Side-chain preferences of a minibinder against a bacterial PIN domain protein

The site on this bacterial PIN domain-containing protein posed a problem of mixed chemistry. Its helices and loops placed small nonpolar side chains beside charged residues and exposed backbone groups, so a binder had to cover hydrophobic surface without leaving buried polar atoms unpaired. Variants of an 83-residue minibinder were each compared with the parent, meaning the best design up to that point. All structures were predicted, and all binding outcomes were computed from their interfaces rather than measured.

Target sequence: MDLLLDTHLVVWAMGSPQRLPPGLAEMLEDPRHTPVFSVASLWELVIKQGPGRPDFNVQPAVLRRALLEGNWQELAIEARHALAVAQLPPLHRDPFDRLLLAQATVDGLLLITADSQLAAYPGPVRFMAAAAT

Starting binder sequence: DENVRVAIYYLEDGREFKFIKFRHKGKRYLLFVHRDGKTGEISFALFRILGRIFRLVNKEDVKRIKDSVKSEEVKENLEKVLQ

In silico complex, binder last:
Amino acid sequence: MDLLLDTHLVVWAMGSPQRLPPGLAEMLEDPRHTPVFSVASLWELVIKQGPGRPDFNVQPAVLRRALLEGNWQELAIEARHALAVAQLPPLHRDPFDRLLLAQATVDGLLLITADSQLAAYPGPVRFMAAAAT
Amino acid sequence: DENVRVAIYYLEDGREFKFIKFRHKGKRYLLFVHRDGKTGEISFALFRILGRIFRLVNKEDVKRIKDSVKSEEVKENLEKVLQ
């Protein structure tokens, strides 16, 4: 099964796997699953990157290269993904999360998220709570 | 054998990415070097490859690895991570 991860989970998988929801690391390493990351997450990091990211100070280009070395599939943003966002109920305001769900819906992926509000959408989304501190 | 592999990528905007994959004491590592084409700034990071997930190696462990690797190329680049 193709697993599309939200932006925080992608970042944690490539540097801080102890922060991943319990069980997610095992799912990612299961050869029956294919981990997928969206270009939308790279774009989100470019836009939101700044002094407020103390735990993982790595440029988005480094993250992308690490993901490719880890045999993740890269998912481009296409017109069908962008247009599908218009069909989502207005439950969220974060355009990146909405685009990720639209991509999962259109392409038949399972979106894994640590955001319970995003998981409230009907659709191919699974909530996994981040590891407790 | 540390099985050192080096790959260098040059982008049209002047960015340079250098990846050094190596093994040490049964573990796999990815050493990353990035040169920003506009600022000339160089970034370094060492990752342990766990499979499809990676772990950033802290500076204390970087130092231990640097002190025990045999490859001079790996050692020299790990010194840069510590700076």
């Amino acid at each position: 099964m193709d697993l599309l991860l939200d932006t925080h989970l992608v970042v944690w998988a490539m540097g801080s796997p102890q922060r991943l929801p319990p069980g997610l690391a095992e799912m990612l390493e299961d050869p029956r699953h294919t981990p997928v990351f969206s270009v939308a997450s790279l774009w989100e990091l470019v836009i939101k990157q700044g002094p407020g990211r103390p735990d993982f100070n790595v440029q988005p280009a480094v993250l992308r290269r690490a993901l490719l070395e880890g045999n993740w599939q890269e998912l481009a943003i296409e017109a069908r993904h962008a247009l599908a966002v218009a069909q989502l109920p207005p439950l969220h305001r974060d355009p990146f999360d909405r685009l990720l769900l639209a991509q999962a819906t259109v392409d038949g992926l399972l979106l894994i998220t640590a955001d319970s509000q995003l998981a409230a959408y009907p659709g191919p989304v699974r909530f996994m709570a981040a590891a407790a501190t | 054998d540390e099985n050192v592999r080096v790959a260098i990528y040059y982008l049209e905007d002047g960015r340079e990415f250098k990846f050094i994959k190596f093994r040490h004491k049964g573990k796999r590592y990815l050493l990353f070097v990035h040169r920003d084409g506009k600022t000339g700034e160089i970034s370094f990071a060492l990752f342990r490859i766990l499979g499809r997930i990676f772990r950033l190696v802290n500076k204390e462990d970087v130092k231990r690895i640097k002190d025990s690797v045999k490859s001079e190329e790996v050692k020299e680049n790990l010194e840069k991570v510590l700076q």

The first design, p.Lys21Phe, replaced a lysine on the binder's second strand that formed a salt bridge with target Glu69. It ranked far worse, and no reliable binding pose emerged. A phenyl ring cannot balance a carboxylate, so the lost charge pairing probably contributed.

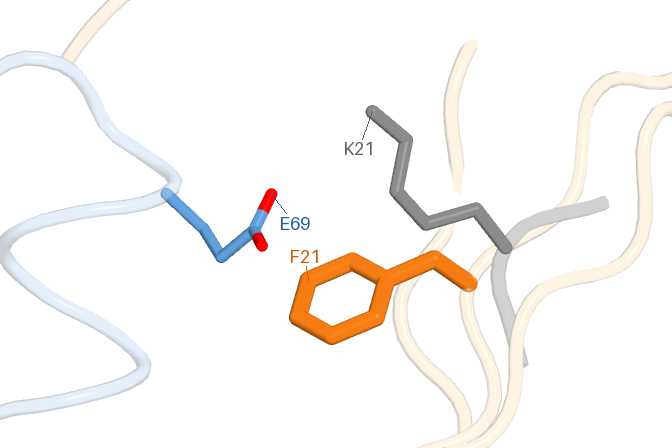
The p.Lys21Phe substitution beside target Glu69, with the old side chain gray, the new one orange and target residues blue. The close-ups each come from a single predicted structure, whose polar contacts are dashed; the text follows the consensus of the predictions, so the two can differ.

On the fifth strand, p.Phe54His altered a residue that lay against target Met14, Ala66, Glu69 and Gly70 and made main-chain hydrogen bonds with Ala13 and Gly15. It was predicted to destabilize the complex greatly. The binder's placement became uncertain, perhaps because the smaller, polar imidazole suited this largely nonpolar patch poorly.

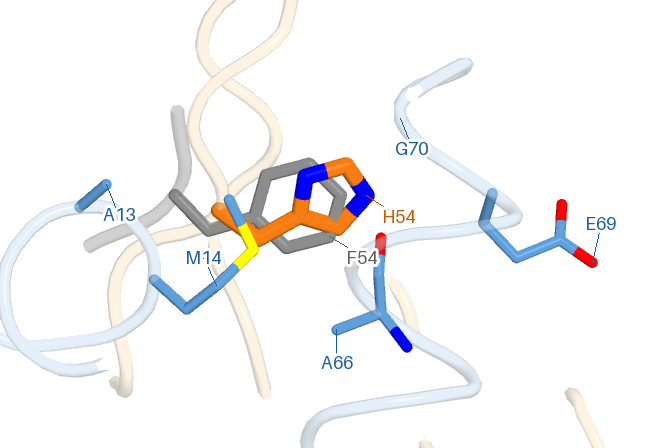
The p.Phe54His substitution among target Ala13, Met14, Ala66, Glu69 and Gly70.

With p.Phe54Asp, a short acidic side chain replaced the same ring between target Met14 and Ala66. This design ranked far worse and lacked a dependable pose. Burying a carboxylate near target Glu69 would probably add repulsion to the cost of shedding water.

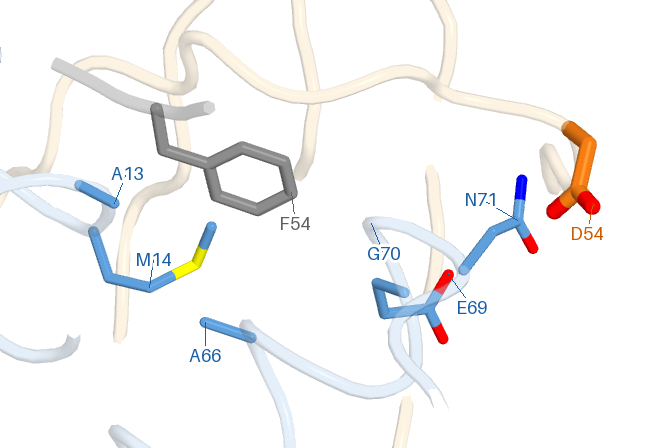
The p.Phe54Asp variant superimposed on the parent's pose, near target Met14, Ala66 and Glu69.

The loop substitution p.Arg52Asn shortened a side chain that hydrogen-bonded to the backbone of target Leu28, Asp30 and His33 and rested on Glu29 and Pro35. The arginine's own backbone bonded to target Glu29 and Trp72. A large destabilization was predicted, with no trustworthy arrangement of the chains. Asparagine presumably lacked the reach and positive charge suited to a cluster of carbonyls.

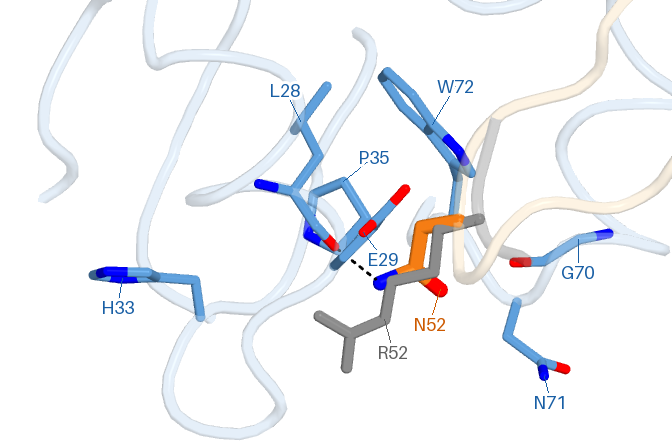
The p.Arg52Asn substitution near target Leu28, Glu29, His33, Pro35 and Trp72.

In p.Phe54Leu, an aliphatic side chain replaced the ring facing target Met14, Ala66, Glu69 and Gly70. The design ranked far worse and could not be placed with confidence. Hydrophobicity alone therefore seemed insufficient, suggesting that the ring's size and flat shape mattered.

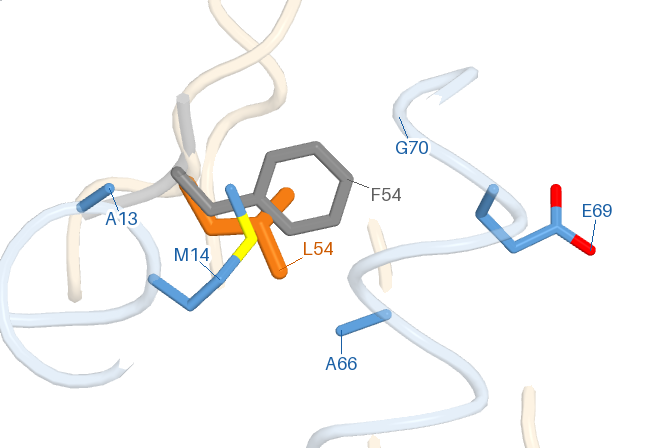
The p.Phe54Leu substitution beside target Met14, Ala66, Glu69 and Gly70.

The p.Ile53Phe design enlarged a loop residue that touched target Ala13 and Leu28 and hydrogen-bonded through its backbone to Glu29. It was predicted to destabilize the complex severely. No credible pose remained, possibly because the ring exceeded the space between these helical residues.

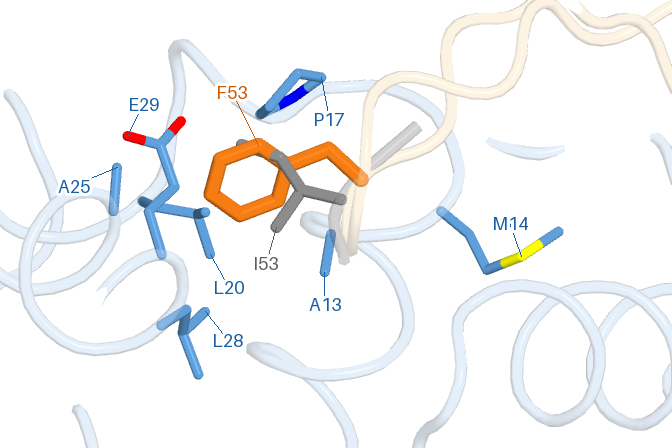
The p.Ile53Phe substitution among target Ala13, Pro17, Ala25, Leu28 and Glu29.

The p.Phe54Glu substitution put a flexible acid where the ring had met target Met14, Ala66, Glu69 and Gly70. It ranked far worse, leaving the binding geometry unresolved. Although longer than aspartate, glutamate probably brought the same mismatch of charge and shape.

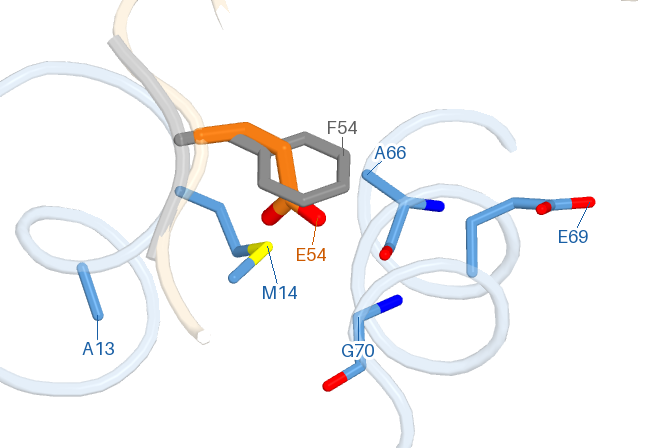
The p.Phe54Glu variant overlaid on the parent's pose, near target Met14, Ala66 and Glu69.

On the third strand, p.Phe32Val reduced a side chain that contacted target Val62. This design ranked far better and became the parent. Val32 still touched Val62, while binder Phe17, Ala45 and Phe47 gained contacts with target Arg65, Val58 and Ala66, respectively. Binder Tyr9 left target Arg65, Phe47 left target Phe56, and Phe54 lost its hydrogen bond to target Gly15. The compact valine, well suited to strands, may have let the sheet settle more comfortably against the helix.

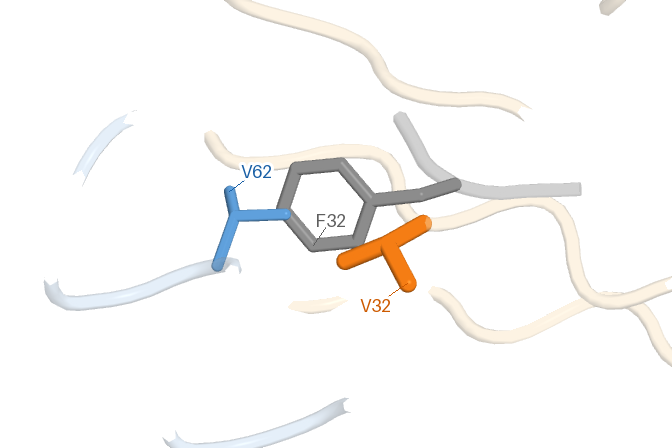
The p.Phe32Val substitution against target Val62.

In this parent, p.Arg52Val removed the guanidinium group that bonded to the backbone of target Leu28, Asp30 and His33. The predicted destabilization was large. Valine touched target Leu28, Glu29 and Pro35 and kept the main-chain bonds to Glu29 and Trp72, but the side-chain bonds disappeared, as did the packing of binder Ile53 against Glu29. As with asparagine, a short neutral residue appeared inadequate.

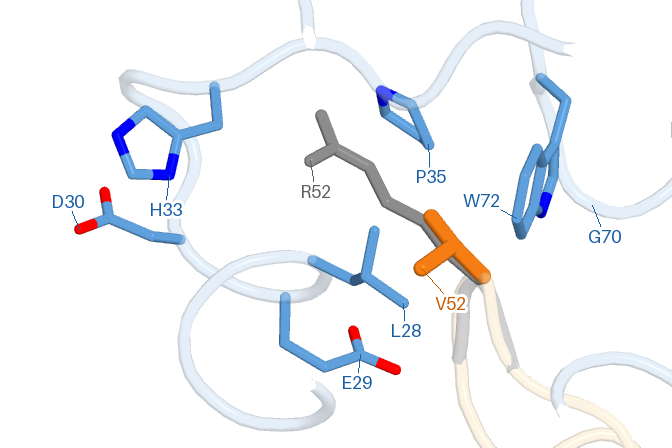
The p.Arg52Val substitution near target Leu28, Glu29, Asp30, His33 and Pro35.

The p.Arg55Glu design reversed the charge of a fifth-strand residue lying against target Pro17. Its rank was essentially unchanged, and the parent was retained. Glu55 still touched Pro17, binder Phe54 regained its bond to target Gly15, and binder Ala45 lost target Val58. The proline contact probably relied on methylene groups common to both side chains.

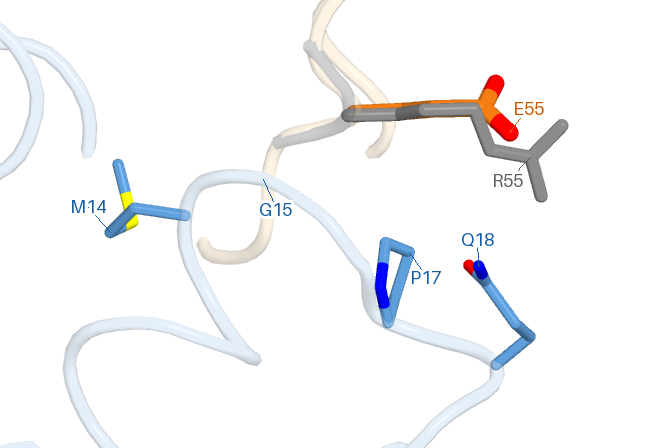
The p.Arg55Glu substitution beside target Gly15, Pro17 and Gln18.

On the fourth strand, p.Phe47Trp expanded the ring covering target Val62 and Ala66. The design ranked far worse and yielded no reliable complex. The larger indole may have crowded the space between sheet and helix.

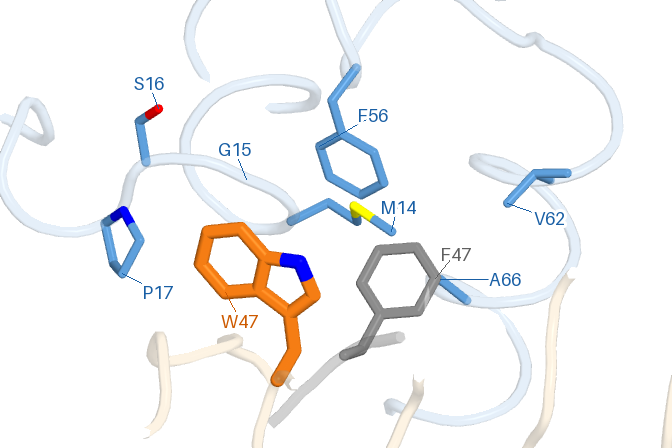
The p.Phe47Trp substitution near target Met14, Phe56, Val62 and Ala66.

The p.Ile53Ser substitution replaced an isoleucine that, in this parent, touched target Ala13, Pro17, Ala25, Leu28 and Glu29. It was predicted to destabilize the complex greatly, and the pose became uncertain. A small polar serine would probably leave this mostly hydrophobic recess unfilled.

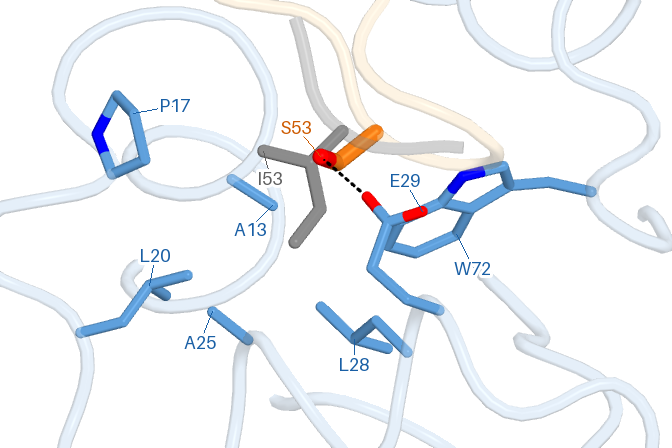
The p.Ile53Ser substitution among target Ala13, Pro17, Ala25, Leu28 and Glu29.

At the same position, p.Ile53Pro changed both that side chain and the backbone that hydrogen-bonded to target Glu29. It ranked far worse, without a well-defined binding mode. Proline lacks an amide hydrogen and restricts loop geometry, so it may have disrupted the bond as well as the fit.

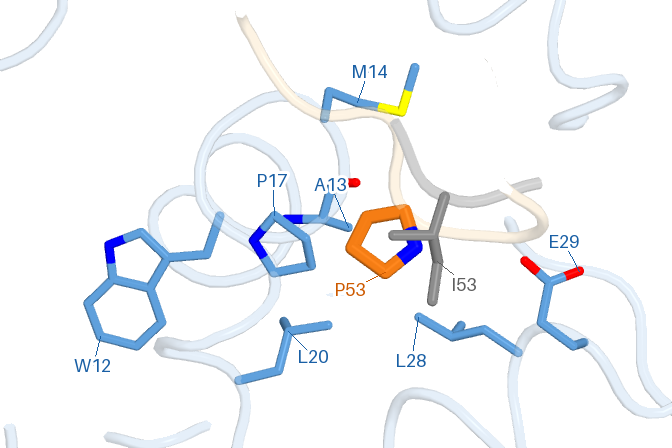
The p.Ile53Pro variant superimposed on the parent's pose, near target Ala13, Leu28 and Glu29.

The p.Phe19Ala design removed a second-strand ring that rested on target Arg65. It was predicted to stabilize the complex greatly and became the parent, retaining Val32. Ala19 touched target Glu69, binder Tyr9 met Arg65 again and hydrogen-bonded to Glu69, and binder Leu30 reached target Ala66. Binder Ile53 lost its packing against target Pro17 and Glu29, as did Phe54 against Glu69. Removing the ring plausibly gave neighbouring side chains better access to the helix.

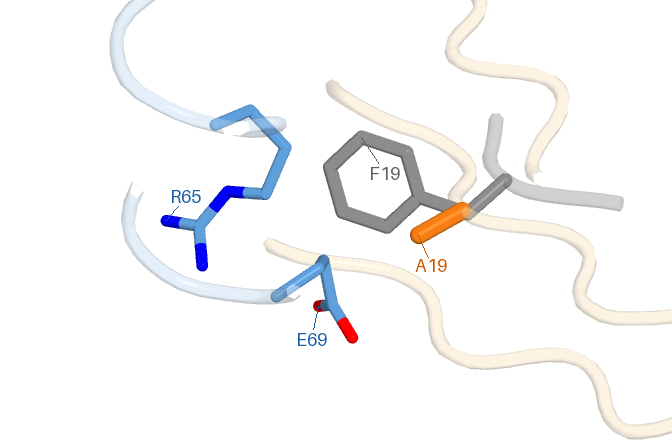
The p.Phe19Ala substitution beside target Arg65 and Glu69.

The p.Asn58Ser substitution changed a binder loop residue with no persistent target contact. The design ranked about level with the parent and was not carried forward. Serine likewise made no lasting contact, consistent with a position outside the interface.

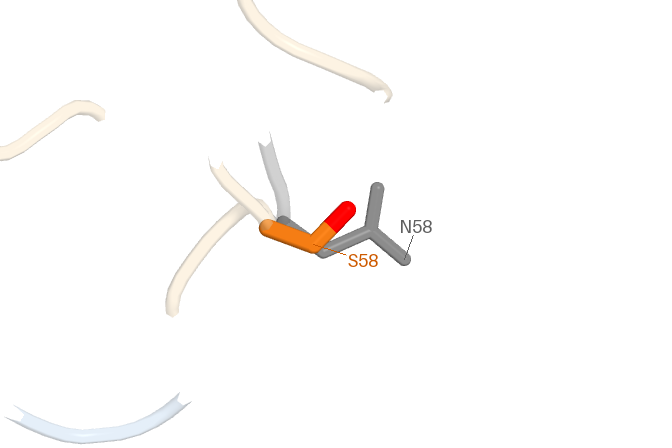
The p.Asn58Ser substitution, with no target residue near enough to be drawn.

With p.Arg52Lys, an amine replaced the guanidinium bonded to the backbone of target Leu28, Asp30 and His33. Predicted stability was about the same, and arginine was kept. Lysine lacked those side-chain bonds but touched target Leu28, Glu29 and Pro35 and preserved the main-chain bonds to Glu29 and Trp72. Valine had made the same contacts in an earlier parent, so contacts alone did not explain the difference. Length and positive charge may have mattered more than particular hydrogen bonds.

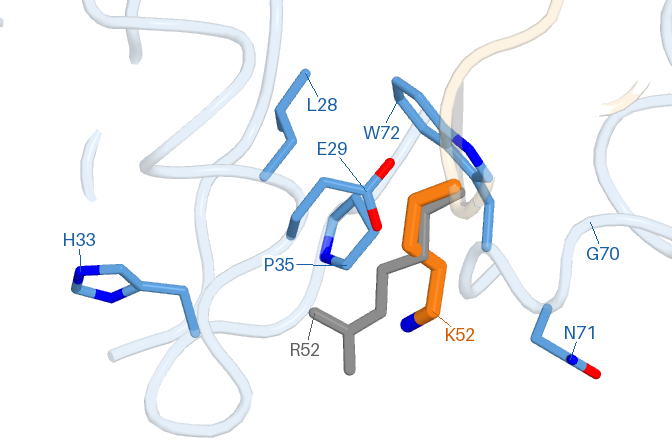
The p.Arg52Lys substitution near target Leu28, Glu29, His33, Pro35 and Trp72.

On the second strand, p.Phe17Glu replaced a ring touching target Ala61 and Arg65. This design ranked better and became the parent. Glu17 formed a salt bridge with Arg65, and binder His34 gained a contact with Ala61. Pairing the arginine's charge was probably more favorable than covering it with a ring.

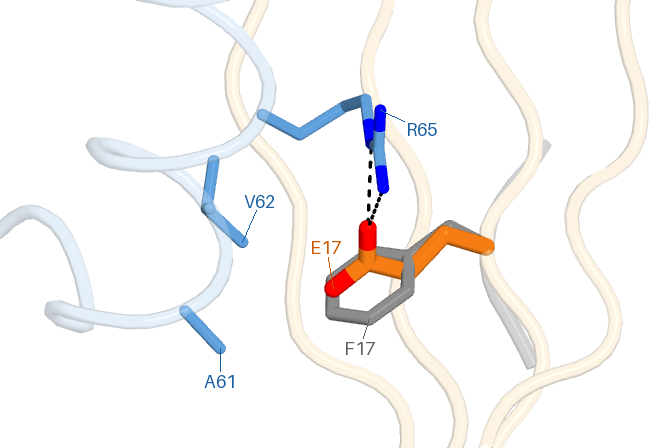
The p.Phe17Glu substitution beside target Ala61, Val62 and Arg65.

The best design overall was p.Phe17Glu/p.Phe19Ala/p.Phe32Val, which ranked far better than the starting binder and had a confidently predicted interface.

Final binder sequence: DENVRVAIYYLEDGREEKAIKFRHKGKRYLLVVHRDGKTGEISFALFRILGRIFRLVNKEDVKRIKDSVKSEEVKENLEKVLQ

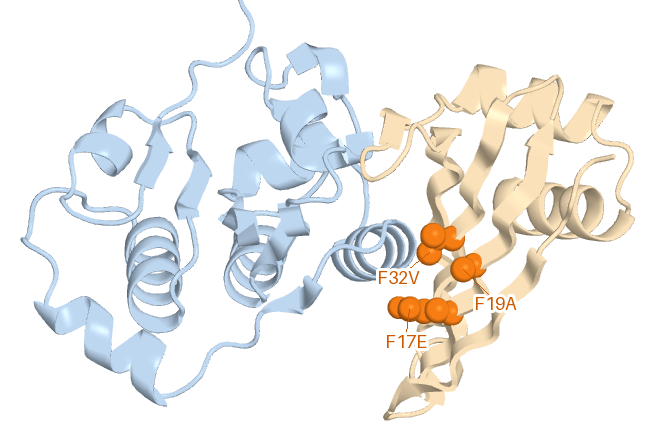
The final complex, with the target pale blue, the binder pale orange and the substituted side chains Glu17, Ala19 and Val32 as orange spheres.

Taken together, the predictions favored a closely fitted loop and adjoining strand at binder positions 52 to 54. Position 52 called for a long cationic residue, arginine or lysine, beside target Leu28 to Pro35. Position 53 suited isoleucine against target Ala13 and Leu28, and position 54 suited phenylalanine against target Met14, Ala66 and Gly70. Binder positions 55 and 58 each tolerated the one alternative tried.

Across the target helix from Ala61 to Glu69, the predictions favored small nonpolar side chains at binder positions 19 and 32, phenylalanine at 47, and complementary charges, with Glu17 facing target Arg65 and Lys21 facing target Glu69. They argued against phenylalanine at 17, 19, 21, 32 or 53, tryptophan at 47, short neutral residues at 52, serine or proline at 53, and histidine, leucine or an acid at 54.